Researcher: This site on a bacterial GIY-YIG domain-containing protein mixes positively charged lysines with aromatic rings and a short loop. A binder has to cover the rings while accommodating the charges and polar backbone beside them.

The target sequence is: MEYFVYYIYSKKLDKFYIGKTNDLRRRLKEHNNGEEKYTQKGAPWLLIGYIEYKNNNEATKSELKLKKAKNPKYVNWYIKTYGKNTI

The starting minibinder, 84 residues long, is: NNNMTPEEKKYFAARFEALEDLFMDVVDEADGYMSDEEKNQLFREMSVIMQLFEEGKVEELKKKMPEQRAKLAKILKELKAMSQ

How do they meet?

Modeller: Every structure and outcome here is a model's prediction, plausible but not verified by measurement. Binder helix 1 runs past the target's K61, K65, Y74 and the loop from A69 to N71. Helix 2 faces the target's K73, W77, T81 and Y82. The target residues we discuss are all numbered above 60, and the binder's below. Each round is compared with the template, the best design so far.

Researcher: Do F16M and F23V together compromise recognition of the target?

Modeller: Yes, predicted recognition is severely compromised, so the template stays. In helix 1, F23 rests against the target's Y74 and W77, while F16 only grazes Y82. The variant cannot be placed reliably on the target. Lost aromatic packing is a plausible cause, but this round cannot separate the mutations.

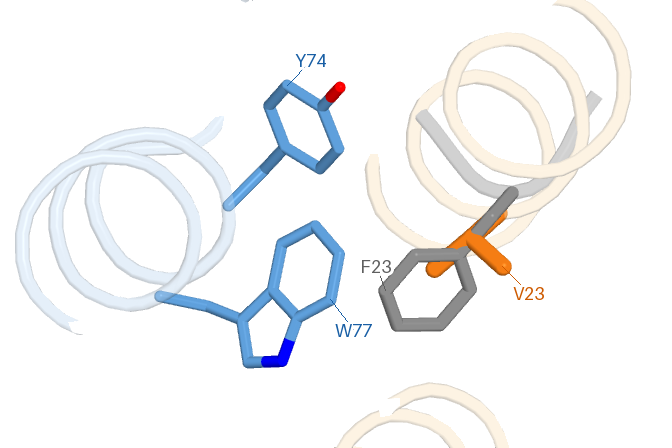
F23V, laid onto the earlier design's pose, with the old side chain gray, the new one orange and target Y74 and W77 blue. Dashes in these pictures mark polar contacts in a single prediction; the text counts only contacts that most of the models share.

Researcher: Could you estimate whether M50V strengthens, weakens or preserves binding?

Modeller: Strengthens, by this estimate, and M50V enters the template. Methionine at this helix 2 position lies against the target's T81 and Y82. Valine keeps those contacts and adds W77, suggesting that a compact, branched side chain fits this surface better.

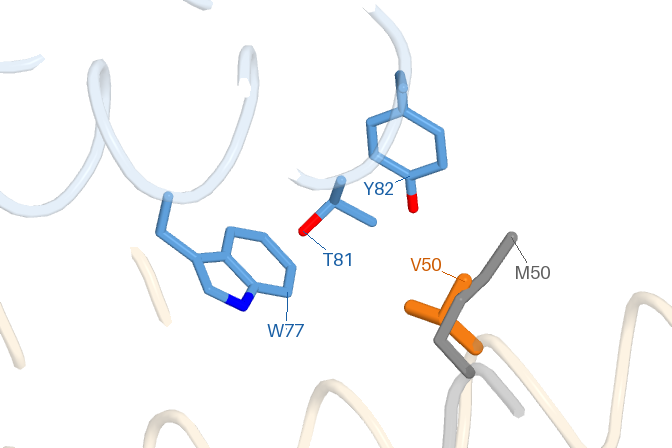
M50V with target W77, T81 and Y82.

Researcher: Is the E54R variant a stronger or weaker binder than the template?

Modeller: Stronger, as predicted, so it carries forward. E54, further along helix 2, has no lasting contact with the target, whereas arginine hydrogen bonds to the backbone of T81. Its length and ability to donate to a carbonyl oxygen probably explain the gain.

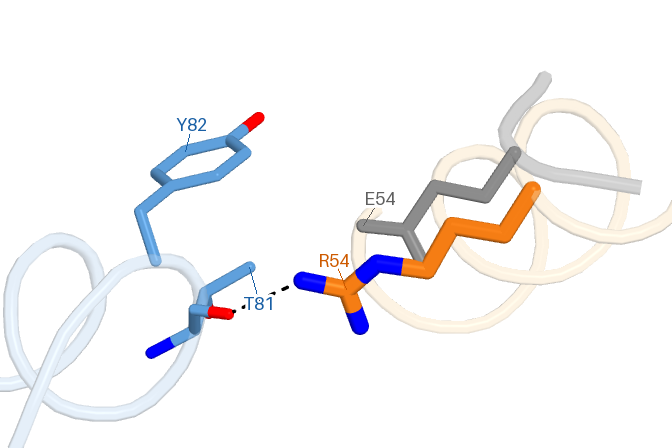
E54R with target T81 and Y82.

Researcher: Does E20H compromise recognition?

Modeller: Yes, heavily in the model, and E20 stays. This helix 1 glutamate forms a salt bridge with the target's K65, and both touches and hydrogen bonds to Y82. Histidine hydrogen bonds to Y74 and Y82 and lies against W77, Y78 and Y82, but the binder shifts. The bridge to K65 goes, as does binder E17's bridge to K61. The added ring contacts apparently cannot make up for that.

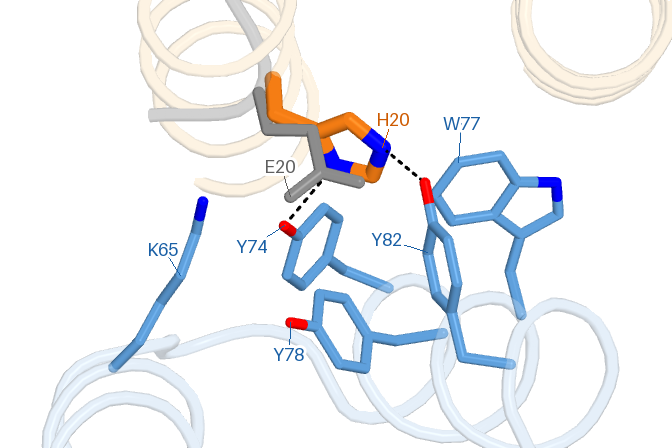
E20H with target K65, Y74, W77, Y78 and Y82.

Researcher: What is your best estimate of how F43W affects binding?

Modeller: It weakens it greatly, by this estimate, and is not kept. F43 in helix 2 nestles against the target's K73, Y74 and W77. With tryptophan, no dependable bound arrangement emerges. The larger ring may not fit that space.

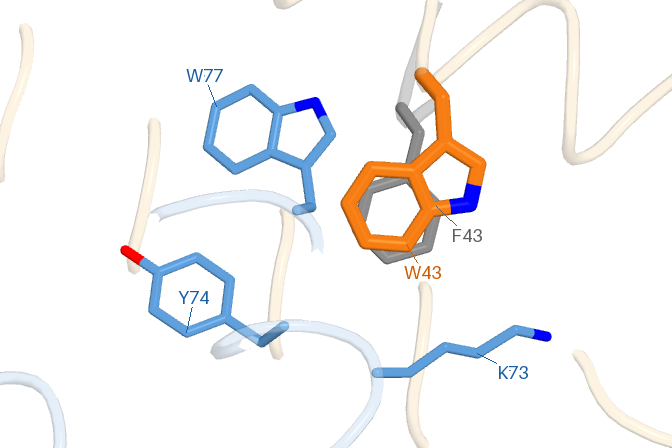
F43W with target K73, Y74 and W77.

Researcher: Is a variant with F23V alone stronger or weaker than the template?

Modeller: Far weaker in the prediction, so F23 remains. Phenylalanine spans the target's Y74 and W77, while valine reaches only Y74. Binder V27 also loses its Y74 contact and backbone hydrogen bond with N71, and D36 trades its salt bridge with K73 for simple packing. Although E20 gains a backbone hydrogen bond with Y74, the ring seems necessary to seat this region. The loss needs no accompanying mutation at position 16.

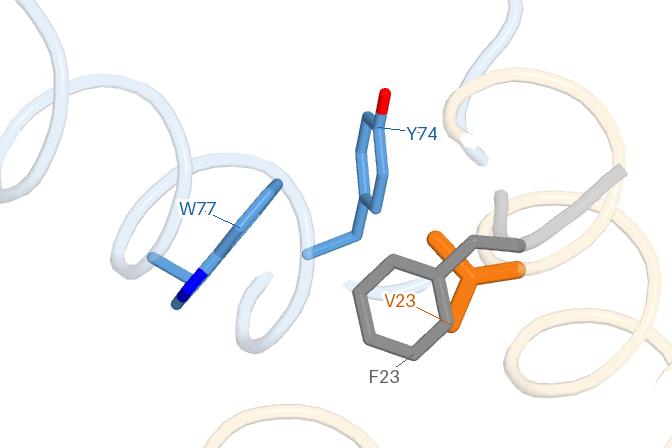
F23V with target Y74 and W77.

Researcher: Does F43V compromise recognition of the target?

Modeller: Yes, modelled recognition falls sharply, and the template is unchanged. Valine keeps W77 but loses the target's K73 and Y74. Binder K39 and N40 make new contacts with K73, while the D36 salt bridge and V27's contact with Y74 disappear. Valine is probably too short for the space that tryptophan may overfill.

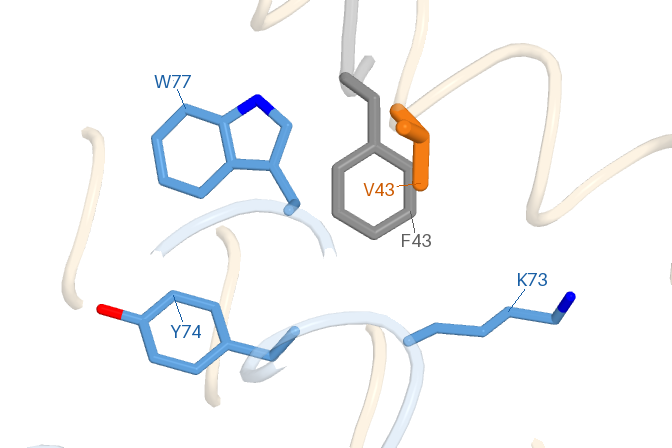
F43V with target K73, Y74 and W77.

Researcher: Would you expect V27Q to strengthen, weaken or preserve binding?

Modeller: Weaken, by this estimate, so it is set aside. V27 in helix 1 sits against the target's N71 and Y74. Glutamine retains Y74 and the backbone hydrogen bond with N71, but no longer packs against N71, and binder D31 loses its hydrogen bond there. A polar amide may suit this spot less well than a nonpolar side chain.

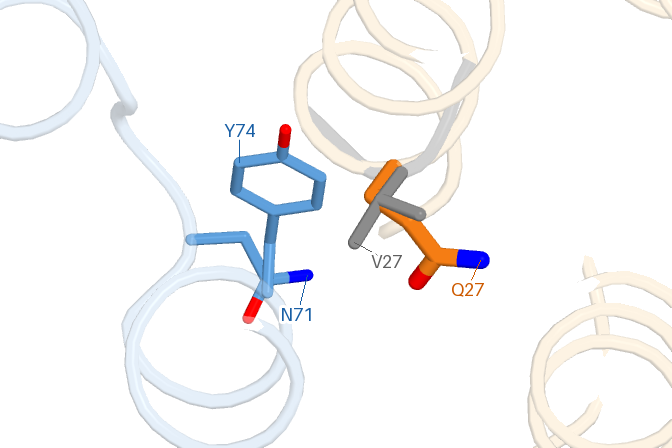
V27Q with target N71 and Y74.

Researcher: Is the variant combining V27M and D28N a stronger or weaker binder?

Modeller: Stronger, the model predicts, and both mutations join the template. Methionine preserves valine's contacts with the target's N71 and Y74. Next door, asparagine lies against A69 and K70 as aspartate does, but hydrogen bonds to the backbone of K68 and K70 instead of K70 and N71. Binder M24 gains contact with K68, while V50 loses Y82. An amide can both donate and accept hydrogen bonds, which may suit the loop, but neither mutation can be credited separately.

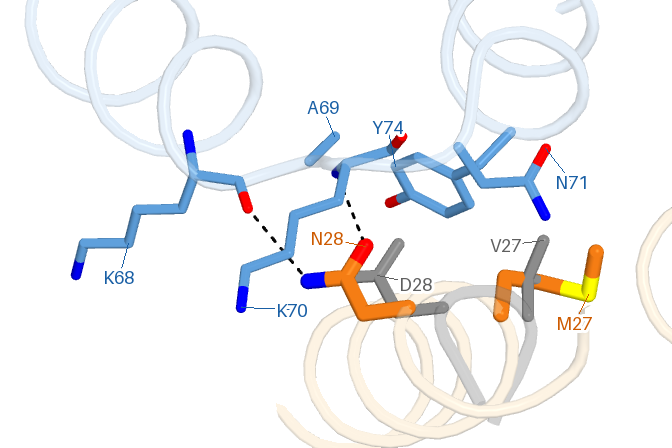
V27M and D28N with target K68, A69, K70, N71 and Y74.

Researcher: Does F16V compromise recognition?

Modeller: No, predicted recognition improves, and V16 is carried forward. Either side chain only brushes the target's Y82, so direct contact does not explain it. Binder E20 gains W77 packing and a backbone hydrogen bond with Y74, and V50 regains Y82, though M24 loses K65. The smaller residue may let its neighbours settle better.

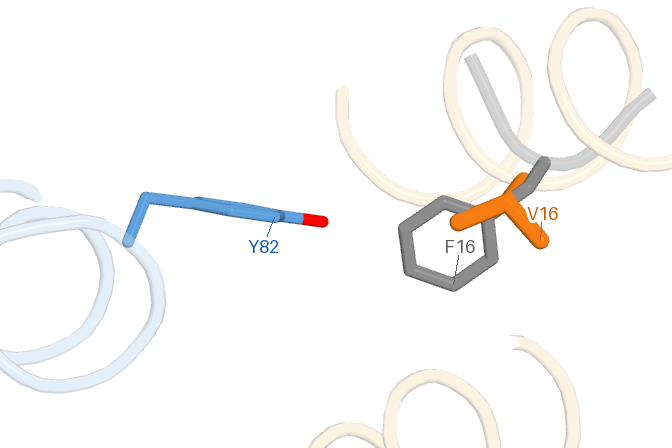
F16V with target Y82.

Researcher: By your estimate, does M24E strengthen, weaken or preserve binding?

Modeller: It is expected to weaken it greatly, so M24 stays. This helix 1 methionine covers the target's K68, A69 and Y74. Glutamate keeps these, adds K65 and hydrogen bonds to the A69 backbone, while binder E20 loses W77. The contacts alone do not explain such a drop. Partly burying a charge without a salt bridge may be the cost.

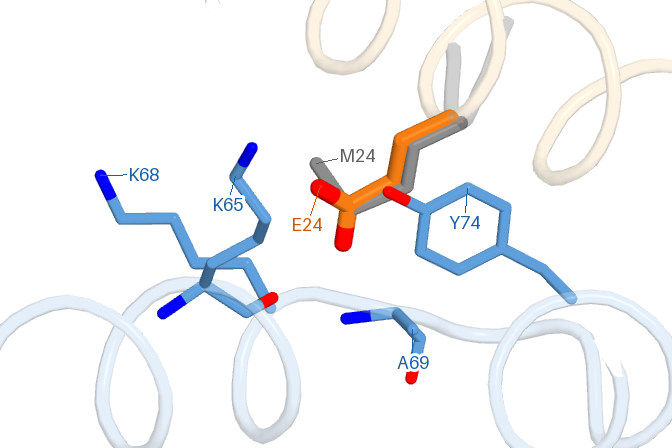
M24E with target K65, K68, A69 and Y74.

Researcher: Is the M46F variant stronger or weaker than the template?

Modeller: Much weaker, as computed, and it is dropped. Both side chains meet the target's W77 from helix 2. With phenylalanine, however, binder E20 and V50 lose W77, and E20 loses its backbone hydrogen bond with Y74, although M24 gains K65. A rigid ring may disturb packing that flexible methionine accommodates.

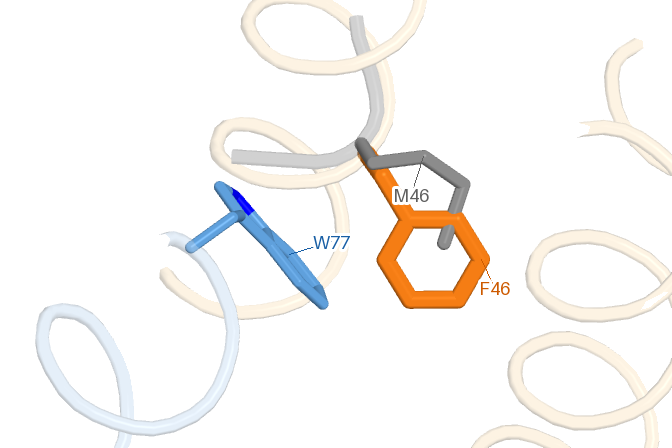
M46F with target W77.

Researcher: Does N28Q compromise recognition of the target?

Modeller: Yes, the predicted loss is large, and N28 is retained. Glutamine hydrogen bonds to the backbone of the target's K68 and A69 instead of K68 and K70, and stops packing against K70. Binder D31 loses its hydrogen bond to N71, and E20 loses W77. The extra methylene probably puts the amide out of register with the loop.

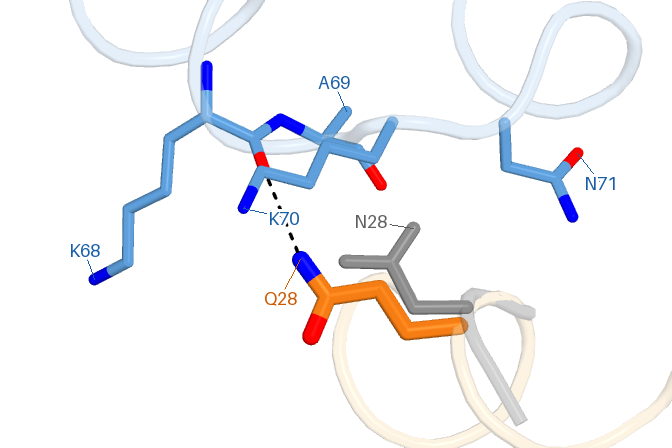
N28Q with target K68, A69, K70 and N71.

Researcher: Could you estimate what D21I does to binding?

Modeller: It roughly preserves it, by this estimate, and the template keeps D21. Aspartate in helix 1 forms a salt bridge with the target's K65, whereas isoleucine just skims Y74. That bridge appears dispensable, perhaps because binder E20 also pairs with K65.

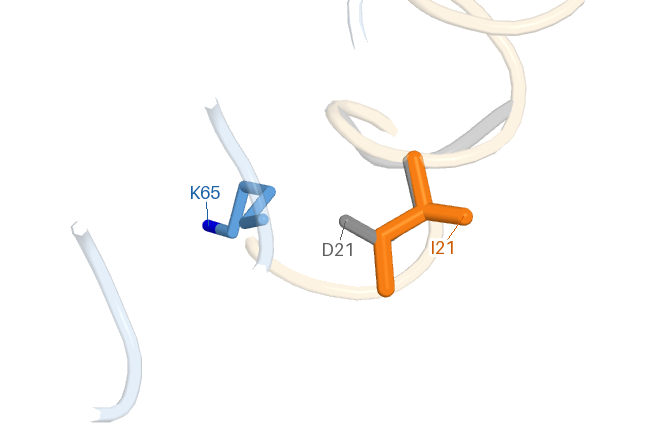
D21I with target K65.

Researcher: Is the E17W variant a stronger or weaker binder?

Modeller: Neither, it is predicted to be about on par, so E17 stays. This helix 1 position gives up its salt bridge with the target's K61. Tryptophan instead lies along K61 and K65, with a backbone hydrogen bond to K65, and binder M24 also reaches K65. Packing against the lysines' hydrocarbon stems may offset the lost charge pair.

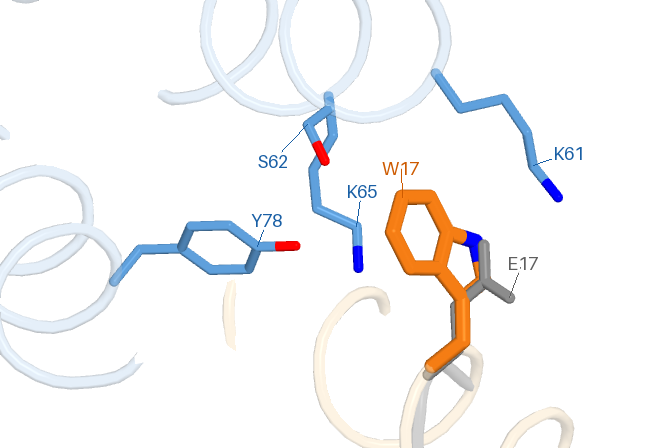
E17W with target K61, S62, K65 and Y78.

Researcher: Does N28W compromise recognition?

Modeller: Yes, severely according to the model, and the template stands. Asparagine hydrogen bonds to the target backbone at K68 and K70, while the tryptophan variant has no trustworthy placement from which to read contacts. A bulky indole probably cannot reproduce that close polar fit.

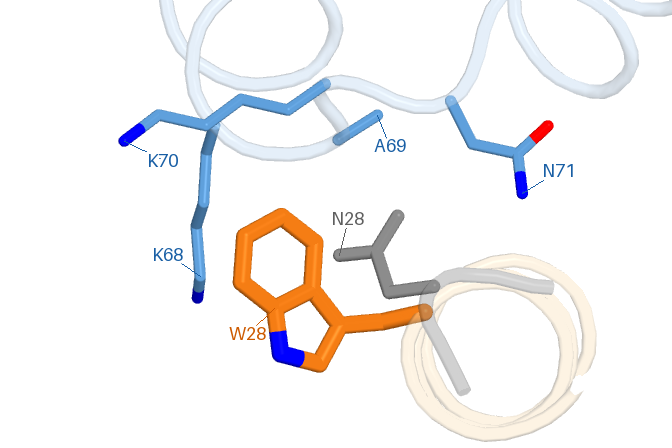
N28W with target K68, A69, K70 and N71.

Researcher: Would N28Q with F43S strengthen, weaken or preserve binding?

Modeller: Weaken it greatly, by this estimate, and neither is adopted. Of asparagine's contacts, Q28 keeps only the hydrogen bond to the target's K68 backbone. S43 touches W77 and makes a backbone hydrogen bond with it, but loses K73 and Y74. Binder M27, D36 and K39 now lean on K73, and the D36 salt bridge is gone. Since N28Q alone is already very damaging, serine's share is unclear.

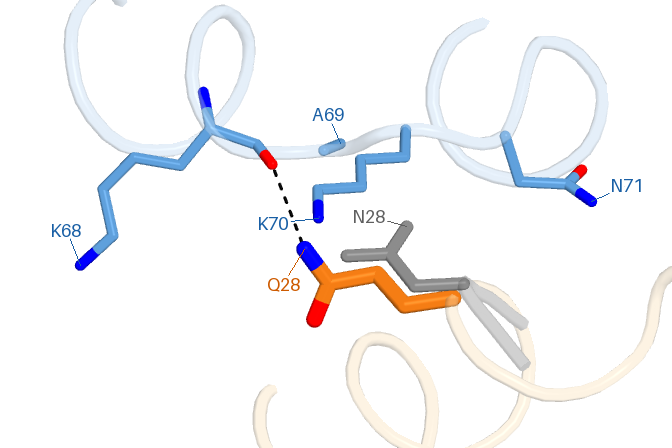
N28Q with target K68, A69, K70 and N71.

Researcher: Is the F43L variant stronger or weaker than the template?

Modeller: Neither, about level in the prediction, so F43 remains. Leucine loses the target's Y74 but holds K73 and W77. Binder M27, K39 and N40 gain contacts with K73, and the D36 salt bridge disappears along with the close approach of like charges between K39 and K73. Leucine reaches K73 where valine does not, suggesting that hydrophobic size matters more here than aromaticity.

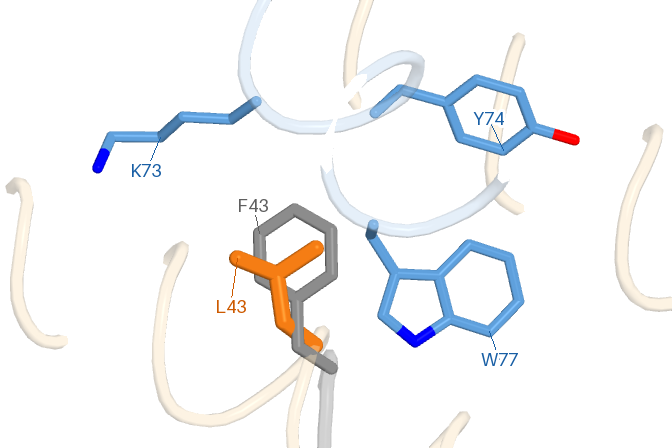
F43L with target K73, Y74 and W77.

Researcher: Does S47W compromise recognition of the target?

Modeller: Yes, predicted recognition is compromised, and S47 stays. Serine in helix 2 hydrogen bonds to the target's W77, whereas tryptophan makes only glancing contact with W77 and T81. Binder F43 gains a backbone hydrogen bond with W77, but E20 loses its packing against W77, and R54 against T81. A small polar group seems a better fit.

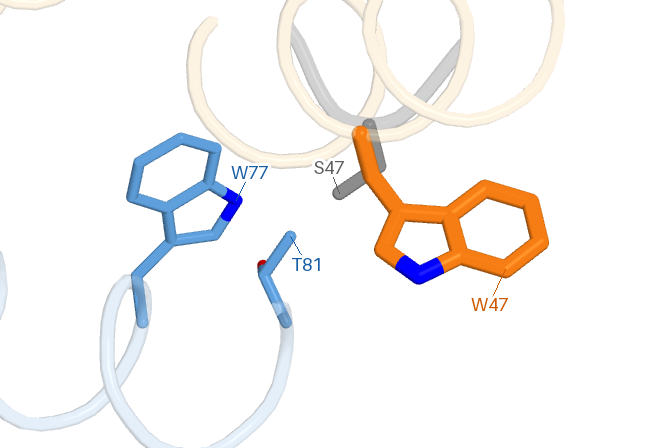
S47W with target W77 and T81.

Researcher: Which design ranks highest overall?

Modeller: The template carrying F16V, V27M, D28N, M50V and E54R. It is predicted to bind far better than the starting design, with a confidently modelled interface.

Its sequence is: NNNMTPEEKKYFAARVEALEDLFMDVMNEADGYMSDEEKNQLFREMSVIVQLFREGKVEELKKKMPEQRAKLAKILKELKAMSQ

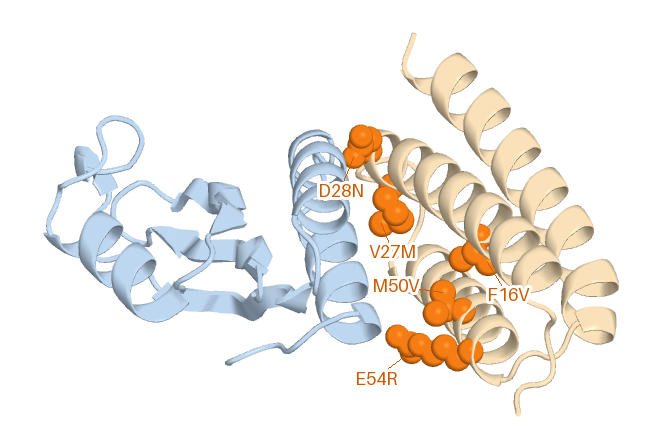
The whole final complex, with the target pale blue, the binder pale orange and side chains that differ from the start as orange spheres.

Researcher: What does this target want from a binder?

Modeller: The predictions favor a closely fitted hydrophobic centre over the target's Y74 and W77. On the binder, that means phenylalanine at 23, methionine at 24 and 46, phenylalanine or leucine at 43, and compact valine at 50. Valine is also preferred to phenylalanine at peripheral position 16.

Around that centre, they favor precisely placed polar groups: binder E20 for the target's K65 and Y82, S47 for W77, and R54 for the T81 backbone. At the target loop, they favor nonpolar M27 together with the short amide of N28. The salt bridges from binder positions 17 and 21 appear replaceable, at least individually.

They argue against shrinking 23 or 43 to valine, putting tryptophan at 28, 43 or 47, or placing a rigid ring at 46. They also disfavor histidine at 20, a negative charge at 24, and glutamine at 27 or 28. Throughout, the predictions favor side chains of suitable size and chemistry over those that merely touch more of the target.